A binder for this site on the AbiEi antitoxin C-terminal domain-containing protein from Mycobacteriales has a mixed surface to satisfy. Aliphatic side chains lie among glutamates, glutamines and exposed backbone, so the binder must cover hydrocarbon without leaving polar groups stripped of water and unpaired.

Target sequence: MASYTHSRMRQGRDLVVDPQSHAGEVARFLNHVVRGPGRQDCWLWTGAIGSDGYGRFALRRGGWRQVGMVRPSRYALALALAGQPLPGEVRALHECDVTLCVRVVTEQELVAGVRPHVTAGTQRENMEQMVARGRGGGRPRLIARGAGLRARRERALALREAVRSGWDSAAVEEAMLGGQPRLW

Starting nanobody: QVQLQQSGGGLVQAGGSLRLSCAASGRTFDISAVGWFRQAPGKEREFVGGIVRNVRLITYADSVRGRFTISRDDAKATVYLQMNSLKPEDTAVYYCATALGLGIIERPENYDIWGQGTQVTVSS

All structures and binding outcomes here are computed predictions, with no experiment behind them. Residues are numbered sequentially along each chain, not by an antibody scheme.

At the start, the binder's Val52, Val55 and Leu57 in CDR2 and Leu102 in CDR3 gather around target Leu81. Binder Arg53 and Arg56 form salt bridges with target Glu107 and Glu95, respectively. This nanobody is the first working design.

With L102I, predicted binding comes out about equal to the working design. Leu102 rests against target Leu81, and isoleucine keeps that contact while also reaching target Ala82. Moving the side chain's branch point brings no clear gain here, so leucine stays.

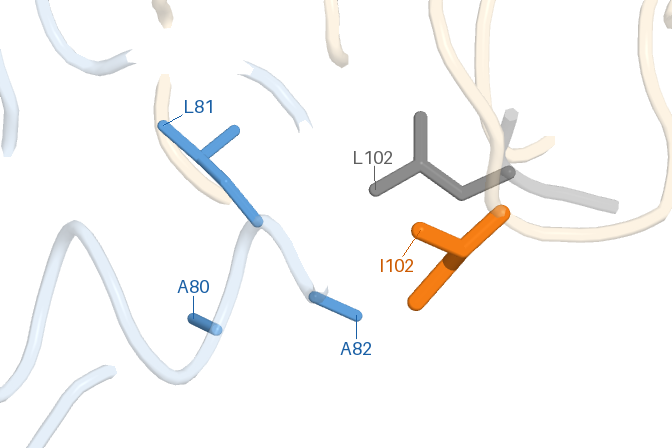
L102I beside target Ala80, Leu81 and Ala82, with the old side chain gray, the new one orange and the target's residues blue. Only one of the repeated predictions is pictured each time, with dashes for its possible hydrogen bonds; a bond that most other predictions lack is treated as absent in the text.

The R53K mutant's predicted engagement with the target remains steady. Lysine, like arginine, lies against target Glu107 and forms a salt bridge with it, which suggests that either positive side chain serves. The working design is unchanged.

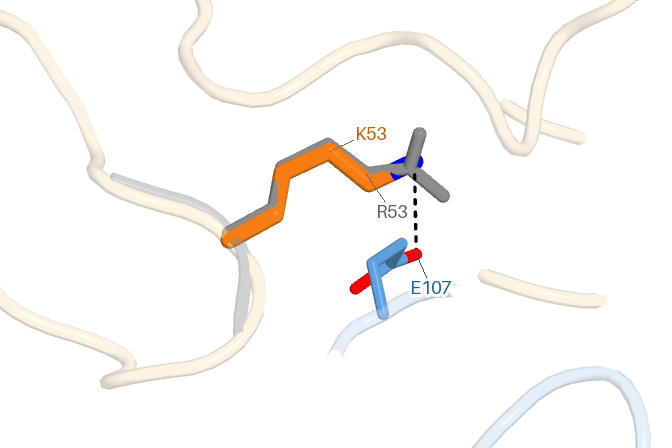
R53K beside target Glu107.

According to the prediction, combining F29S, R53K and I105L makes the binder far better at holding the target. The partners stay the same: residue 29 in CDR1 touches target Val111, residue 53 pairs with target Glu107, and residue 105 in CDR3 lies against target Gln84 and hydrogen-bonds to it through the binder's backbone. These contacts do not explain the gain, and this mutant alone cannot apportion credit. All three mutations enter the working design.

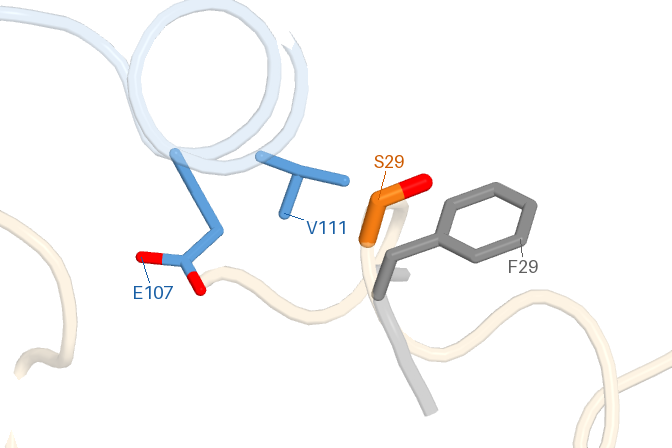
F29S beside target Glu107 and Val111.

Here L105E is examined, and modelled binding is diminished by it. Glutamate keeps neither leucine's packing against target Gln84 nor the backbone hydrogen bond, and binder Leu102 leaves target Leu81. New contacts, from binder Ser29 to target Gln108 and a salt bridge from binder Arg72 to target Glu107, do not compensate. A carboxylate's preference for water may draw CDR3 away. Leu105 stays.

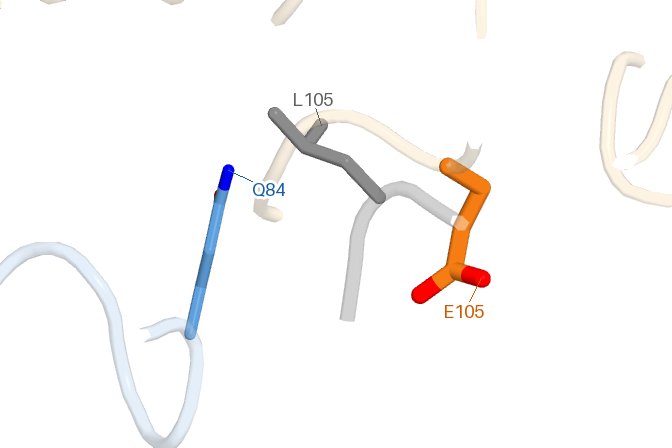
L105E beside target Gln84.

With S29R, D30E and I104F, computed binding comes out far weaker than for the working design. Beforehand, Ser29 meets target Val111, Asp30 grazes target Gln108, and Ile104 in CDR3 brushes target Gly83 and Gln84. The mutant cannot be placed reliably on the target. Each replacement is larger, so crowding is plausible, but no single mutation can be blamed, and none is kept.

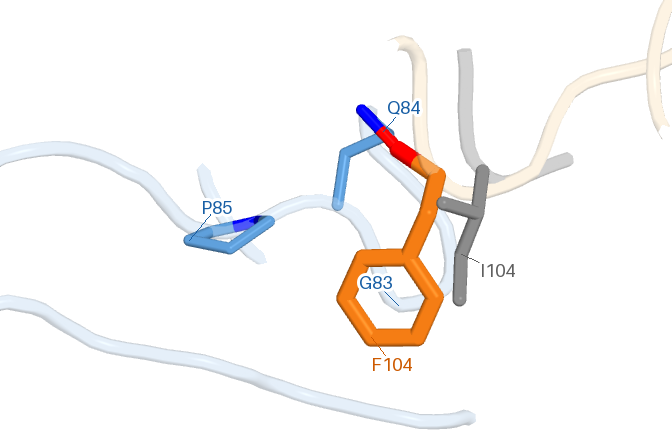
I104F beside target Gly83, Gln84 and Pro85.

The L105S mutant's engagement with the target is expected to fade sharply. Where leucine sits against target Gln84, serine yields no trustworthy bound structure. Since serine is neutral, charge cannot be the whole difficulty at this position, and the loss of nonpolar bulk probably matters. The mutation is dropped.

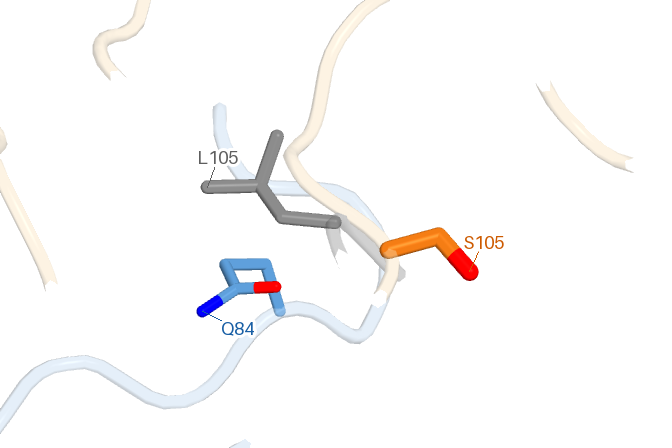
L105S laid onto the working design's pose, beside target Gln84.

According to the prediction, L57A makes the binder far worse at holding the target. Leu57 spans target Leu81 and Val90, whereas the alanine mutant has no well-defined binding position. A methyl group is probably too short to cover this hydrophobic patch, and Leu57 is retained.

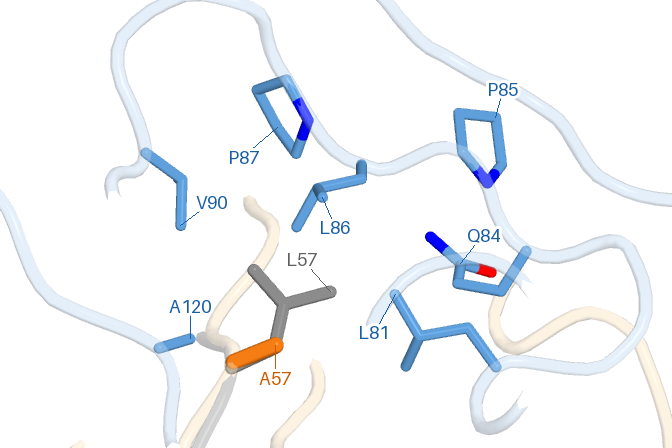
L57A laid onto the working design's pose, near target Leu81, Pro87, Val90 and Ala120.

Here N54R, L57I and L102V are examined together, and predicted binding is greatly diminished. In the working design, Asn54 in CDR2 hydrogen-bonds to the backbone of target Val105 and lies along target Thr106 and Glu107, while both leucines touch target Leu81. The mutant's placement is too uncertain to read contacts from. Losing a compact hydrogen-bonding amide or reshaping the hydrophobic cluster could each be responsible. The set is discarded.

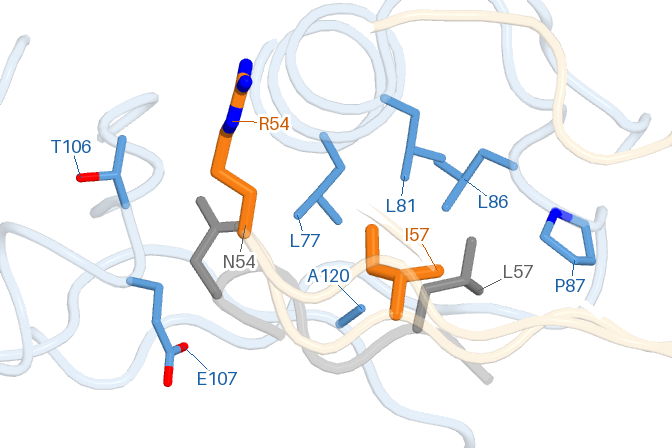
L57I and N54R among target residues including Leu81, Pro87, Thr106 and Glu107.

With L57W, L102V and G103I, modelled binding comes out far weaker than for the working design. The leucines cover target Leu81, and Gly103 in CDR3 skims target Gln84, but no dependable complex emerges once they are replaced. Tryptophan may be too bulky, valine too short, or isoleucine too restrictive for the loop. These effects cannot be separated, and the working design stands.

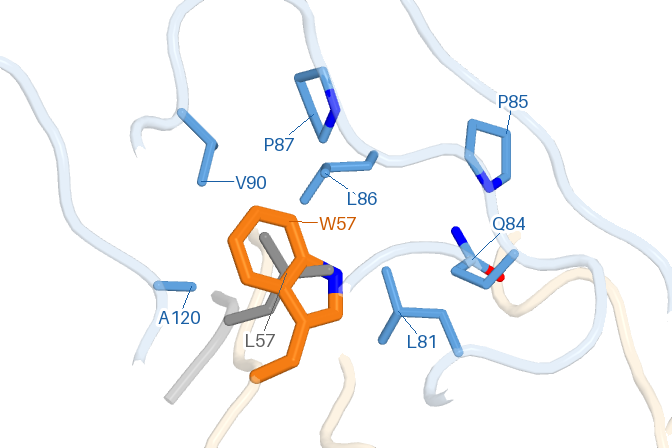
L57W near target Leu81, Pro87, Val90 and Ala120.

The V55L mutant's computed engagement with the target falls steeply. Val55 nestles against target Leu81 while its backbone hydrogen-bonds to the backbone of target Ala120. With leucine, the binding geometry is unresolved. Backbone pairing holds two chains close together, which may leave little room for a longer side chain. Valine stays.

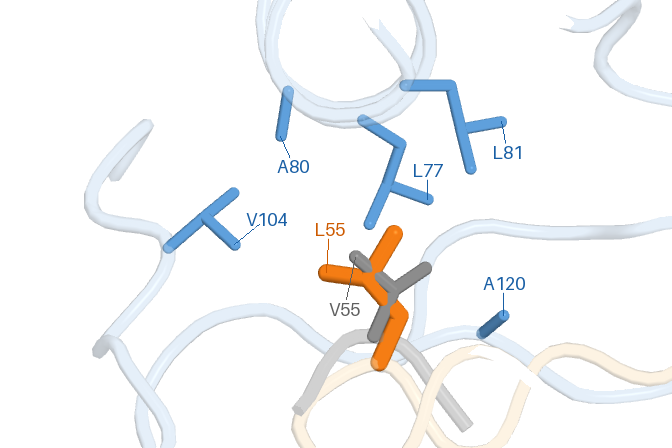
V55L near target Leu77, Leu81, Val104 and Ala120.

According to the prediction, L105D makes the binder far worse at holding the target. Leucine's packing and backbone hydrogen bond with target Gln84 dwindle to a glancing touch, and binder Val55 and Leu102 both lose target Leu81. As with glutamate, an acid here seems to unsettle the nearby hydrophobic cluster. It is not carried forward.

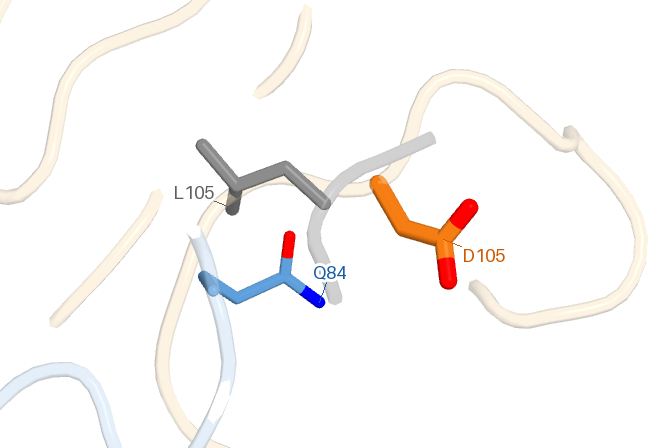
L105D beside target Gln84.

Here the reversion S29F is examined, and predicted binding is diminished by it. Both side chains touch target Val111, so the contacts offer no explanation, though a small polar residue may simply fit more easily than a ring. This mutant isolates position 29 and indicates that serine contributes to the earlier triple mutant's gain. Ser29 remains.

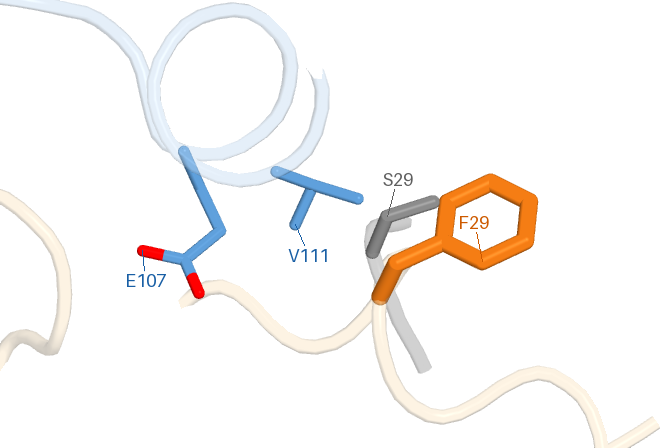
S29F beside target Glu107 and Val111.

With L102I, now tried alongside Ser29, Lys53 and Leu105, predicted binding comes out stronger than for the working design. Either isomer contacts target Leu81, so no new partner accounts for the change. The same mutation is neutral in the starting nanobody, which suggests that its fit depends on the surrounding residues, perhaps Leu105 in the same loop. Ile102 joins the working design.

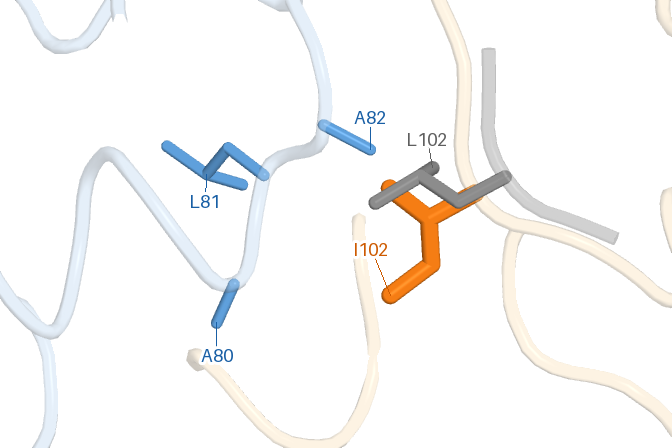
L102I beside target Ala80, Leu81 and Ala82.

The V55I mutant's engagement with the target is predicted to fade. Isoleucine preserves valine's contact with target Leu81 and the backbone hydrogen bond to target Ala120. It also reaches target Leu77, and binder Leu57 gains contact with target Ala120. Touching more of the target need not mean fitting better, and the extra carbon may strain a snug site. Val55 is retained.

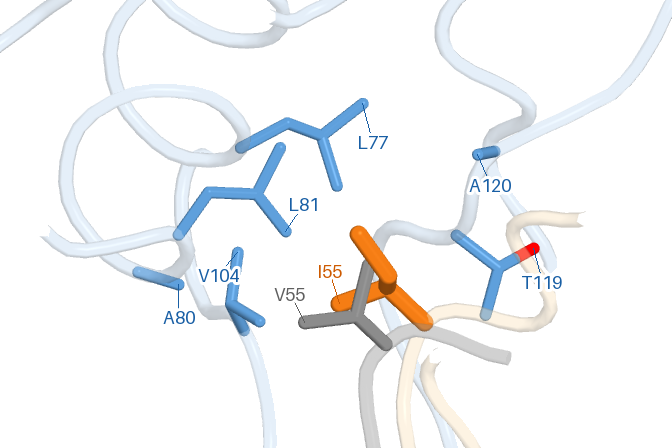
V55I near target Leu77, Leu81, Thr119 and Ala120.

According to the prediction, V55T makes the binder far worse at holding the target. Valine's contacts with target Leu81 and Ala120 give way to an uncertain placement. Threonine has nearly the same shape but swaps a methyl for a hydroxyl, so the likely cost is burying a polar group against hydrocarbon. The mutation is rejected.

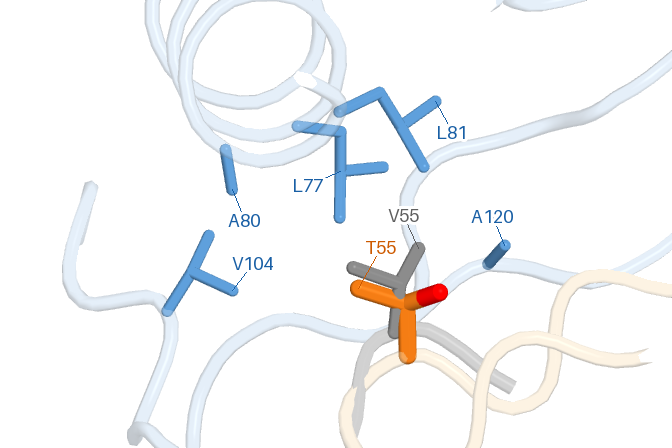
V55T laid onto the working design's pose, near target Leu77, Leu81 and Ala120.

Here I104N is examined, and computed binding is greatly diminished by it. Ile104 only brushes target Gly83 and Gln84, and asparagine still brushes Gln84, a difference too small to explain the loss. Isoleucine may instead support the shape of CDR3, and it stays.

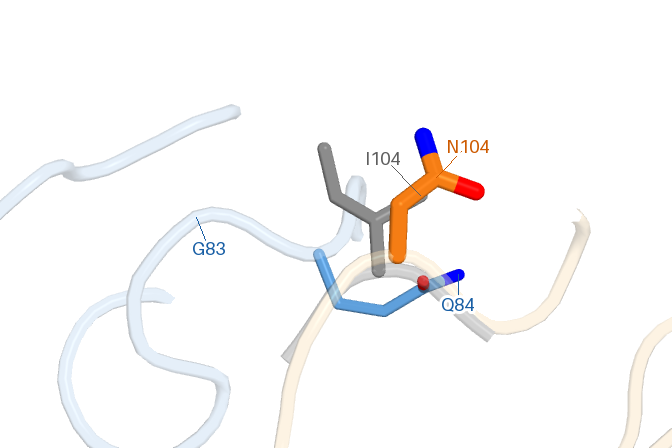
I104N beside target Gly83 and Gln84.

With G101R, modelled binding comes out stronger than for the working design. Neither residue at this CDR3 position makes a lasting contact with the target, so any cause is probably indirect. Replacing glycine may stiffen the loop, or the positive charge may suit a site bearing glutamates. Arg101 is kept.

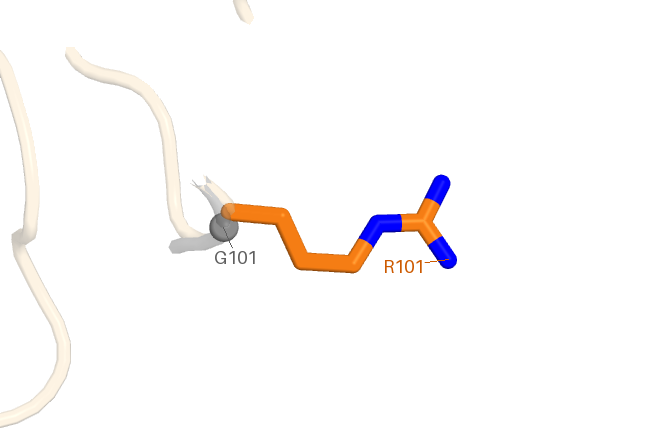
G101R, with no target residue close enough to be drawn.

The best design overall carries F29S, R53K, G101R, L102I and I105L. It is predicted to bind far better than the starting nanobody, and its interface is modelled with confidence.

Final sequence: QVQLQQSGGGLVQAGGSLRLSCAASGRTSDISAVGWFRQAPGKEREFVGGIVKNVRLITYADSVRGRFTISRDDAKATVYLQMNSLKPEDTAVYYCATALRIGILERPENYDIWGQGTQVTVSS

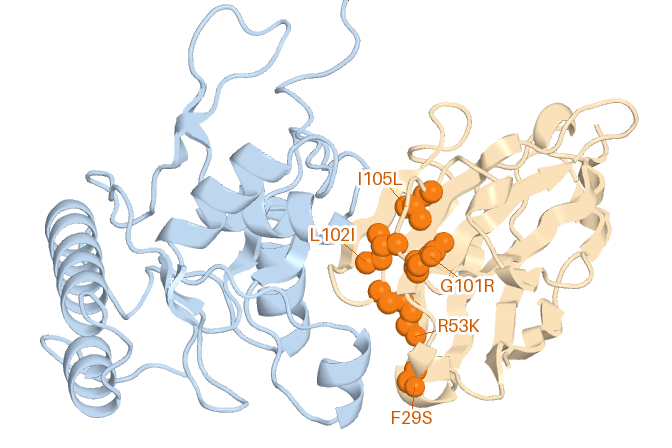
The whole final complex, with the target pale blue, the binder pale orange and the side chains that differ from the start as orange spheres.

The predictions favor a binder that surrounds target Leu81 with closely fitted aliphatic side chains: Val52, Val55, Leu57 and Ile102. Around these, they favor a positive residue at binder position 53 for target Glu107, leucine at 105 against target Gln84, and serine over phenylalanine at 29. Binder Asn54 and Val55 hydrogen-bond to the target's backbone and Arg56 pairs with target Glu95, although Val52 and Arg56 are never varied and Asn54 never alone. Binder Ile104 and Arg101 are preferred despite little or no direct contact. The changes to avoid, by these predictions, are a larger or polar residue at 55, truncation at 57, asparagine at 104, and a small polar or acidic residue at 105.